Q: The target is holo-[acyl-carrier-protein] synthase: MILGLGLDVVEVARIQRILAGPPARAERFLARVFAPAERAYCDARQDRATRYAARFAAKEAAVKALGTPEGVRWLDLVVERGTGAPSLALDGVAADAARRMGVARVHLTLTHDGGVAVAAVILEGAGP

The starting antibody Fv is: VH: QVQLQESGPGLVKPSETLSLTCTVSGFDISNSELHWVRQAPGKGLEWLGVIFSDGDTDYNTPFTSRLTISVDTSKNQFSLKLSSVTAADTAVYYCAWEMLGYLLHWGQGTLVTVSS VL: EIVLTQSPDFQSVTPKEKVTITCRASQSVGSYLHWYQQKPDQSPKLLIKHANSLLSGIPSRFSGSGSGTDFTLTINSLEAEDAATYYCQQHDGDPLTFGQGTKLEIK

Modelled complex:
Amino acid sequence: MILGLGLDVVEVARIQRILAGPPARAERFLARVFAPAERAYCDARQDRATRYAARFAAKEAAVKALGTPEGVRWLDLVVERGTGAPSLALDGVAADAARRMGVARVHLTLTHDGGVAVAAVILEGAGP
Amino acid sequence: QVQLQESGPGLVKPSETLSLTCTVSGFDISNSELHWVRQAPGKGLEWLGVIFSDGDTDYNTPFTSRLTISVDTSKNQFSLKLSSVTAADTAVYYCAWEMLGYLLHWGQGTLVTVSS
Amino acid sequence: EIVLTQSPDFQSVTPKEKVTITCRASQSVGSYLHWYQQKPDQSPKLLIKHANSLLSGIPSRFSGSGSGTDFTLTINSLEAEDAATYYCQQHDGDPLTFGQGTKLEIK
Repeated sequence: MILGLGLDVVEVARIQRILAGPPARAERFLARVFAPAERAYCDARQDRATRYAARFAAKEAAVKALGTPEGVRWLDLVVERGTGAPSLALDGVAADAARRMGVARVHLTLTHDGGVAVAAVILEGAGP
Repeated sequence: QVQLQESGPGLVKPSETLSLTCTVSGFDISNSELHWVRQAPGKGLEWLGVIFSDGDTDYNTPFTSRLTISVDTSKNQFSLKLSSVTAADTAVYYCAWEMLGYLLHWGQGTLVTVSS
Repeated sequence: EIVLTQSPDFQSVTPKEKVTITCRASQSVGSYLHWYQQKPDQSPKLLIKHANSLLSGIPSRFSGSGSGTDFTLTINSLEAEDAATYYCQQHDGDPLTFGQGTKLEIK
């Protein structure tokens, strides 16, 4: 059973402007929104702004799917990458909200093209 | 449920320091982004500054030399000090809690009048 | 800093009319533009987050639209209680900024 659905679109240029702006403000944004592992992954890529935009879109999509639980933080939602497709880990307020909803599985898909990054999140409950 | 309440003197003399405290209930502020916003009578909202979850602060440019924002997590409070006040600093002062880029919870506001 | 410019500054309105308020950002903020209502002698209250997401408990006559630099708040059938000052706000970039406000009064 689908318990939540979220979709978000992020302009890569918006992320590019933040990263190109004052270093202290760029650092504050990155530390506020992205976990150290996410930053390590994104910073290792030539097109790091695109990778950050995709992760920001994933977090926004997840927040929408959860119904914007009060007190949720960006760091409650972490995009993880193994050798395969990326996945989304929930912690803190986001994890508590998912548990109250009865979420058993979190599905994430990411794509980027034409200067935008897009993410979709589906929250699935137990059962057929 | 998050609630914010400003407290402090309603009257401050020119050249002195305006000092306010925001008491937060319903949420532990140690990982919060907490703002001060003021509004002069009949005027718009003026952002003063923020304290971030890592303890760093950012102040609106006109206030950088006069403004200090601090936090006391043991009392679940954060504070504003504005030095060398003038009549132009007469305003309602609000504390506010930021969630995901927007100010979700606001205090009721406290009027501070700067007068001799 | 990202400057937010609202239009109009003031509007005298009749109940049941459709009211449109605009907010223009000096550079793109994506969808990360938020709207507040402030009634006389009250604190601001968040109405709409992320350009078009209405907060729980806010009447459906309120709606928001826009992305990038141009945003609109719409009240589809104005009620007397909607007489207030409305502000747009962003914290997509530092520092956090507000628009100058739009005051709606009932005729």

How does it sit on the target?

A: Acidic residues on its heavy chain (HC) and light chain (LC) meet arginines on the target's helices. HC E33 pairs with target R32, HC D56 and HC D58 with target R28, and LC D92 with target R14. HC L100 rests against target V63, V72 and W74, and HC M99 against target loop residues E70 and V72.

Numbering is sequential along each chain, and residues without HC or LC belong to the target. All structures and outcomes here are computed, not measured, so real binding may differ.

Q: Does the variant with HC M99N and LC D94W attach better than the start?

A: No, it is predicted to attach about as before. HC N99 trades methionine's packing for a hydrogen bond to the V72 backbone. LC W94 still lies against R25 but loses a backbone hydrogen bond. The pose shifts, adding contacts that include a salt bridge from HC D58 to R25. The start remains the best design so far.

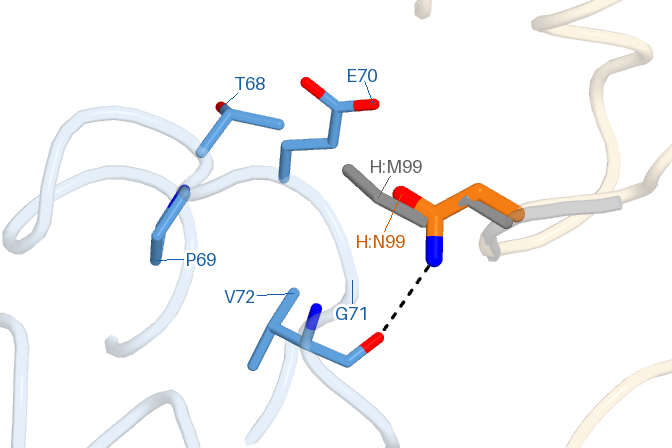
HC M99N beside target T68 to V72, with the old side chain gray, the new one orange and target residues blue. Each close-up shows one of several predicted models, with close polar atoms joined by dashes; the text goes by what most predictions agree on, which may be fewer bonds.

Q: Do HC D56Y and HC D58Y give better affinity?

A: No, predicted affinity is about equal, and neither is kept. Both salt bridges to R28 disappear and the tyrosines find no lasting contact, which suggests these bridges are dispensable.

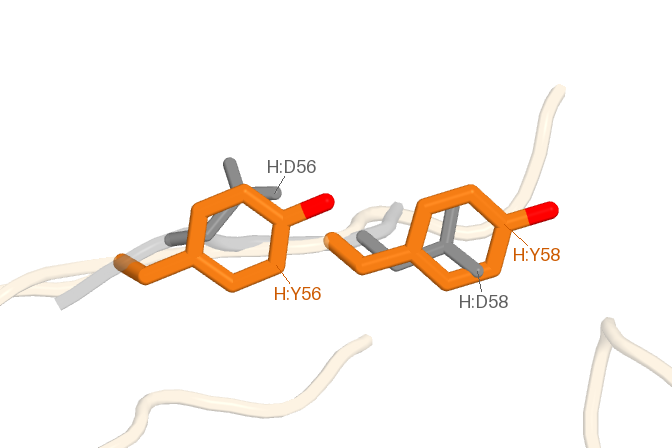
HC D56Y and HC D58Y, with the old binder laid onto the new pose.

Q: What's the likely effect of HC N31P?

A: Likely no real change in modelled binding, so it is set aside. Asparagine grazes R73, and proline only brushes R73 and R32, although HC E98 gains a backbone hydrogen bond to R32.

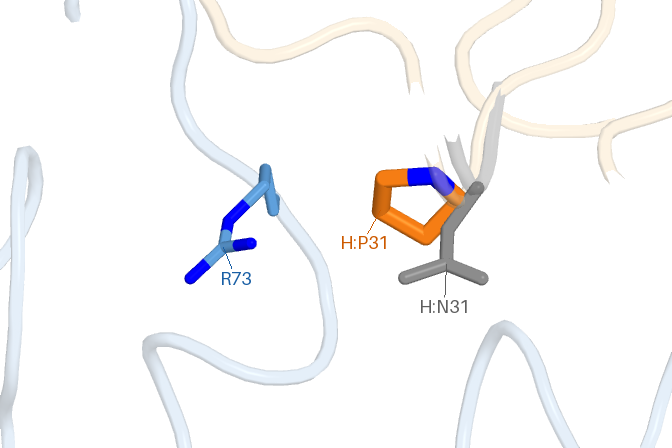
HC N31P near target R73, with the old binder laid onto the new pose.

Q: Tell me plainly whether HC M99H helps or harms.

A: It harms predicted binding and is dropped. Methionine lies against E70 and V72, but the histidine variant cannot be placed reliably, so contacts cannot explain the loss.

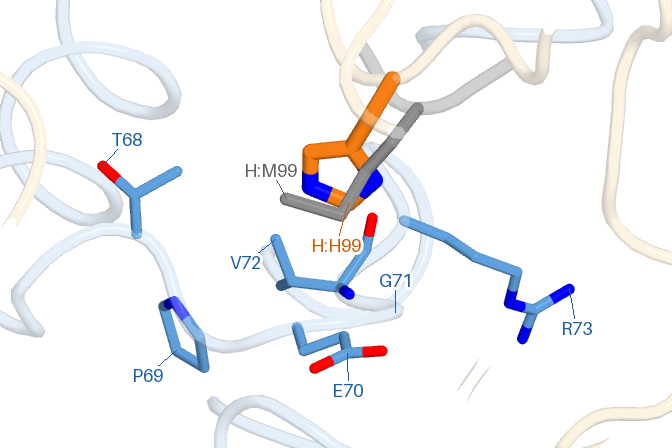
HC M99H beside target T68 to R73.

Q: Does HC N31R make the binder stickier?

A: Yes, it is predicted to be stickier, and becomes the best design so far. Where asparagine hardly reaches R73, arginine lies against it and forms a salt bridge with D76. These gains seem to outweigh having like charges close together.

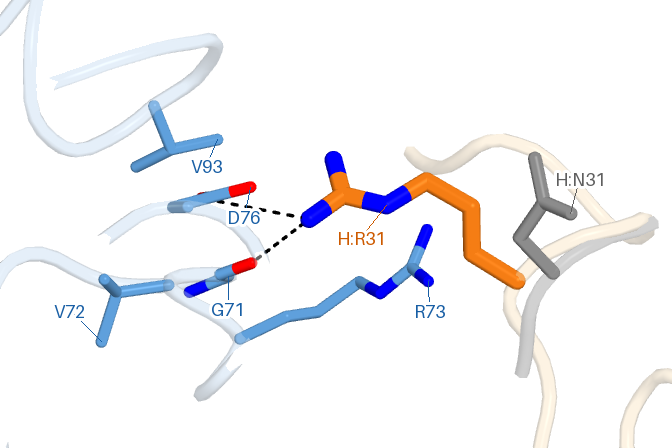
HC N31R with target residues including R73 and D76.

Q: Does adding LC H91S hurt binding?

A: No, computed binding is essentially unchanged, and the mutation is not kept. Histidine only skims R32, so little seems lost when serine makes no stable contact.

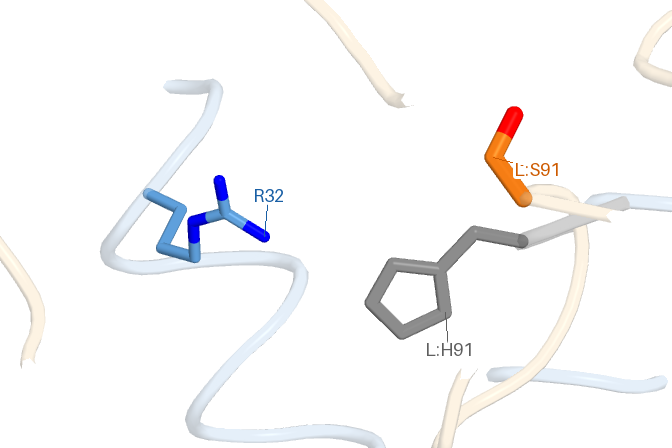
LC H91S near target R32.

Q: Does the binder attach better after HC D54G?

A: Yes, it is expected to attach better, and the mutation is carried forward. Neither residue holds a contact with the target, so contacts do not explain this. Glycine may let the loop bend more favorably.

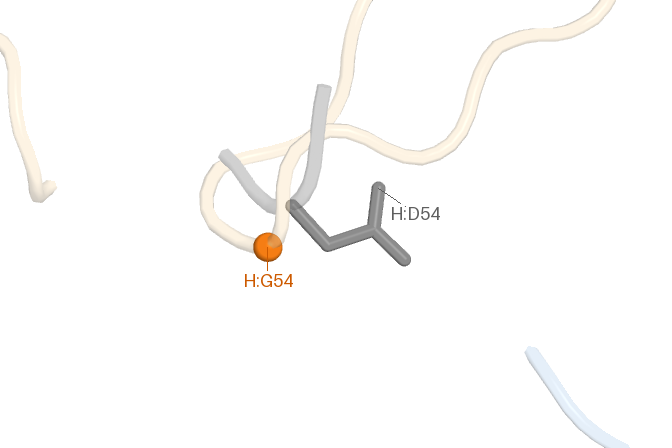
HC D54G, with no target residue near enough to draw.

Q: Do LC K49Q and LC H91S give better affinity than the best design so far?

A: Yes, better predicted affinity, and both are kept. Framework position LC 49 grazes T68 before and after, LC 91 moves its faint contact from R32 to R14, and LC D92 gains a salt bridge with R17. LC H91S alone made no difference earlier, hinting that losing lysine's positive charge matters, but LC K49Q is not isolated here.

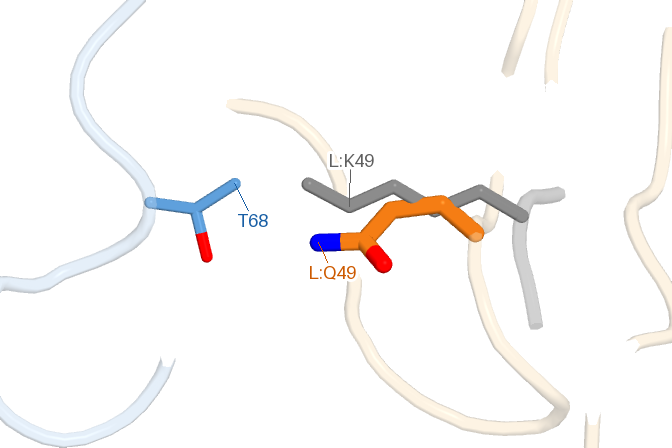
LC K49Q near target T68.

Q: What's the likely effect of HC M99N alone?

A: Likely a loss in modelled binding, so methionine stays. Its packing against T68 and E70 gives way to glancing contacts with P69, G71 and V72. New contacts from HC L100 to V63 and LC Q49 to T68 apparently do not compensate. The earlier neutral result came with a partner mutation and a shifted pose.

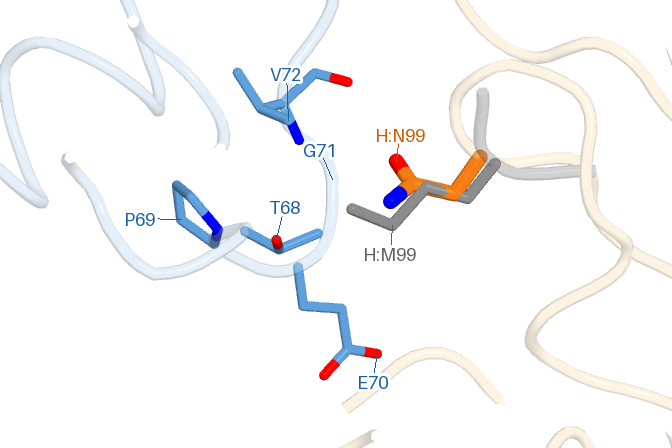
HC M99N beside target T68 to V72.

Q: Do HC R31N and LC Q49K together help or harm?

A: They harm predicted binding and are dropped. HC 31 loses its packing and backbone hydrogen bond with R73, while LC K49 gains packing and a hydrogen bond at T68. Either reversal could be responsible.

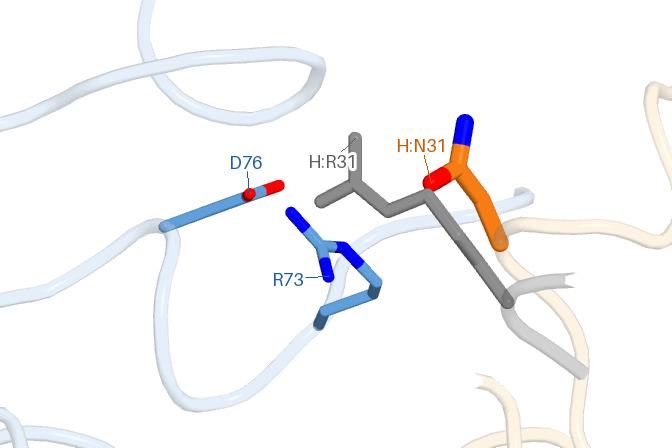
HC R31N near target R73 and D76.

Q: Do HC M99F and LC D92Q make it stickier?

A: No, it is predicted to be far less sticky, and neither is kept. HC F99 covers more of the loop, adding G71 and V72. LC Q92 hydrogen-bonds to R14 but gives up the salt bridges to R14 and R17. The lost charge is a plausible cause, though the ring may contribute.

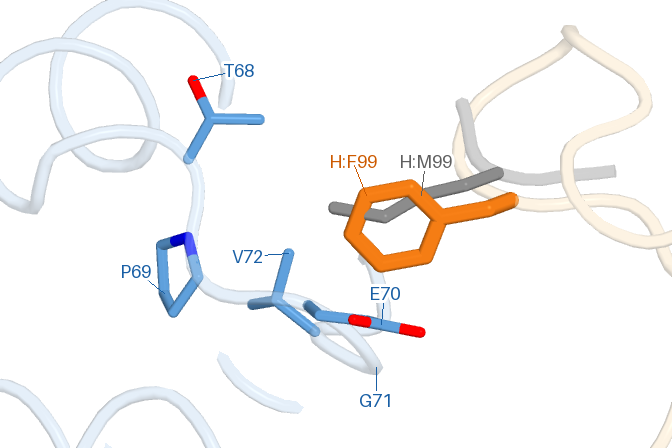
HC M99F beside target T68 to V72.

Q: Do HC Y102F and LC Y32R hurt binding?

A: No, they are predicted to help, and both are carried forward. HC 102 just brushes T68 either way. LC R32 replaces tyrosine's hydrogen bond to E60 with a salt bridge and still lies against R14 despite their like charges. HC L100 also gains contact with V63. The bridge may explain the gain, but the mutations come together.

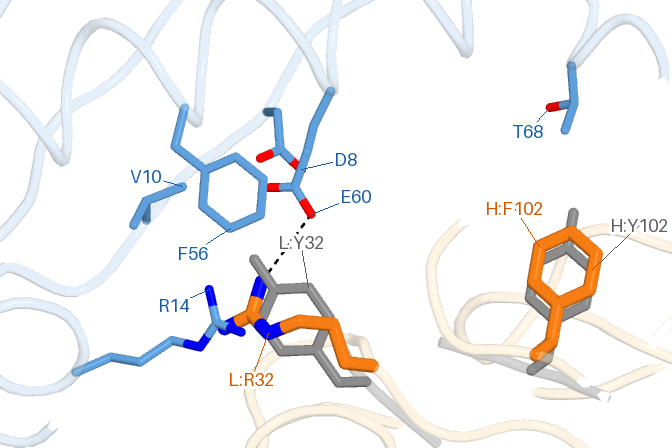
LC Y32R and HC Y102F with target residues including R14, E60 and T68.

Q: Does it attach better with HC E33D and LC S28L?

A: No, it is expected to attach about as before, so neither is kept. The shorter HC D33 loses packing but retains the salt bridge to R32. LC L28 gives up a hydrogen bond to E11, while HC F27 gains contact with G71.

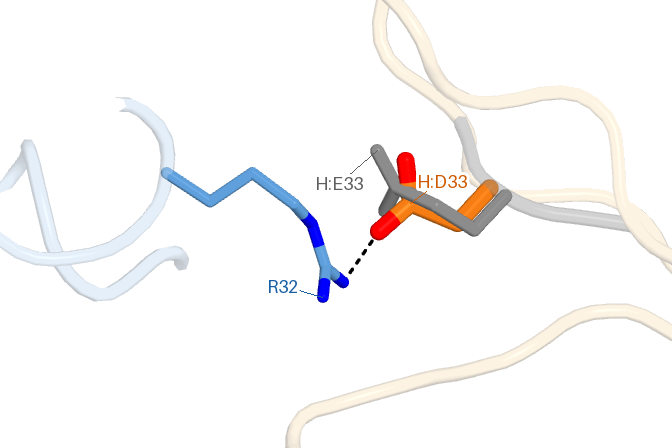
HC E33D near target R32.

Q: Do HC R31N and HC L100I give better affinity?

A: No, poorer predicted affinity, and both are dropped. HC N31 makes a backbone hydrogen bond to R73 and removes the like charge beside it. HC I100, branched nearer its backbone, keeps V72 and W74 but loses V63 and R73. The bridge from HC E33 to R32 also goes, and neither mutation can be blamed alone.

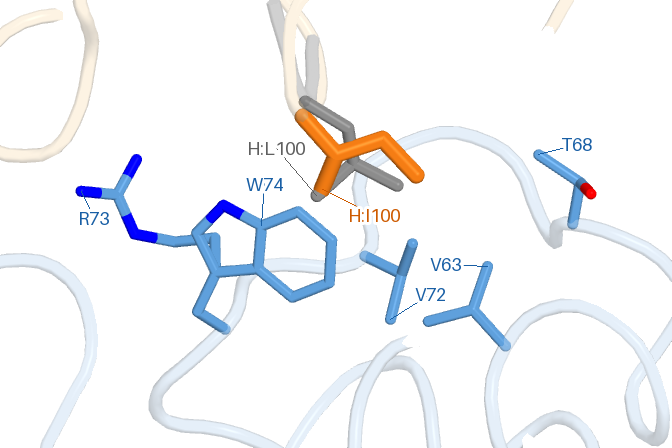
HC L100I with target V63, T68, V72, R73 and W74.

Q: What's the likely effect of HC R31H with HC E33W?

A: Likely a large loss in computed binding, so neither stays. HC H31 rests against R73. HC W33 lies against R28 and R32 but cannot form glutamate's salt bridge, and HC D56 loses its bridge to R28. Bulk seems a poor substitute for charge, though the histidine may share the blame.

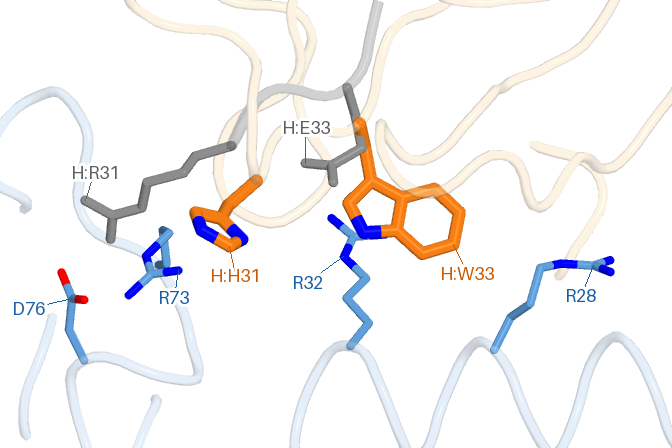
HC E33W and HC R31H with target R28, R32, R73 and D76.

Q: Does HC Y59N help or harm?

A: Neither, really, in the prediction, so tyrosine stays. It only skims R25 and asparagine has no lasting contact, suggesting a peripheral position.

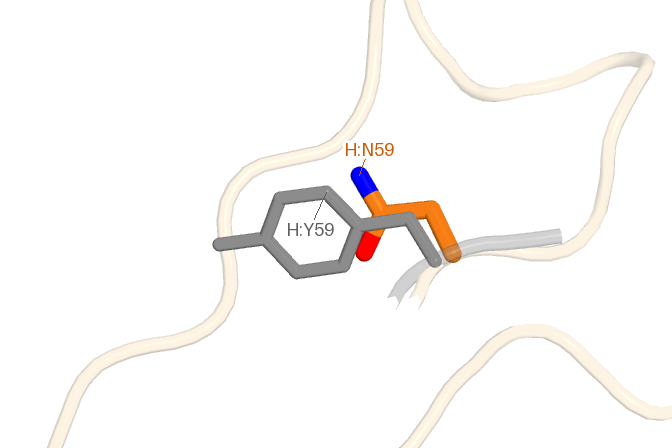
HC Y59N, with no target residue near enough to draw.

Q: Do HC L104A and LC D92W make it stickier?

A: No, it is predicted to be far less sticky, and both are dropped. HC A104 no longer reaches E70. LC W92 lies against A13 and R14 but forfeits the salt bridges to R14 and R17. HC D56 also loses its bridge to R28, and HC M99 its packing against T68. Either mutation could contribute.

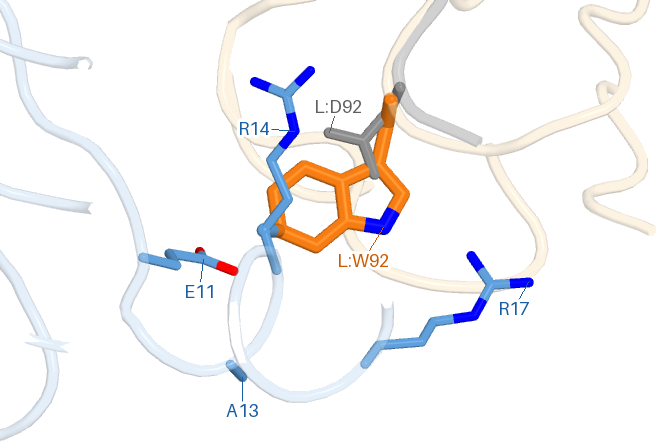
LC D92W with target E11, A13, R14 and R17.

Q: Which design is best overall?

A: The one carrying HC N31R, HC D54G, HC Y102F, LC Y32R, LC K49Q and LC H91S, which is predicted to bind far better than the start, with a confidently modelled interface.

Its sequence is: VH: QVQLQESGPGLVKPSETLSLTCTVSGFDISRSELHWVRQAPGKGLEWLGVIFSGGDTDYNTPFTSRLTISVDTSKNQFSLKLSSVTAADTAVYYCAWEMLGFLLHWGQGTLVTVSS VL: EIVLTQSPDFQSVTPKEKVTITCRASQSVGSRLHWYQQKPDQSPKLLIQHANSLLSGIPSRFSGSGSGTDFTLTINSLEAEDAATYYCQQSDGDPLTFGQGTKLEIK

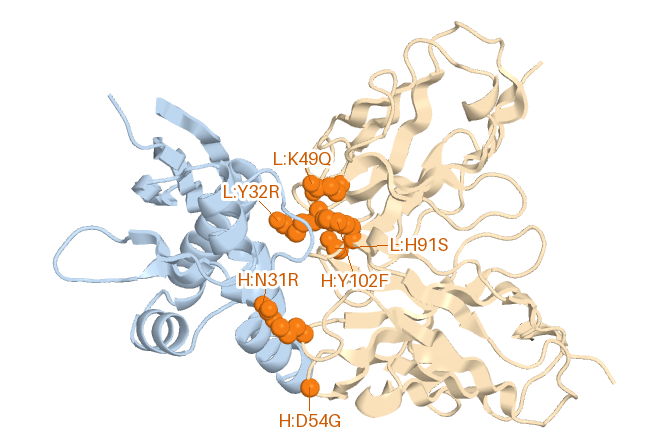
The whole complex, with the target pale blue, the binder pale orange and side chains that differ from the start as orange spheres.

Q: What does this target want from a binder?

A: The predictions favor acids facing its helical arginines: aspartate at LC 92 for R14 and R17, and glutamate or aspartate at HC 33 for R32. Every large loss removes one of these acids, though always alongside another mutation. The acids at HC 56 and HC 58 appear replaceable.

They also favor nonpolar side chains along the T68 to W74 stretch, with methionine at HC 99 and leucine at HC 100 and HC 104. Arginine suits HC 31 beside R73, although its bridge to D76 does not persist, and glycine suits HC 54. Arginine at LC 32 facing E60 and glutamine at LC 49 are favored as parts of paired changes.

They argue against histidine or asparagine alone at HC 99, and against trading the key acids for neutral or bulky residues, even ones that still touch the target.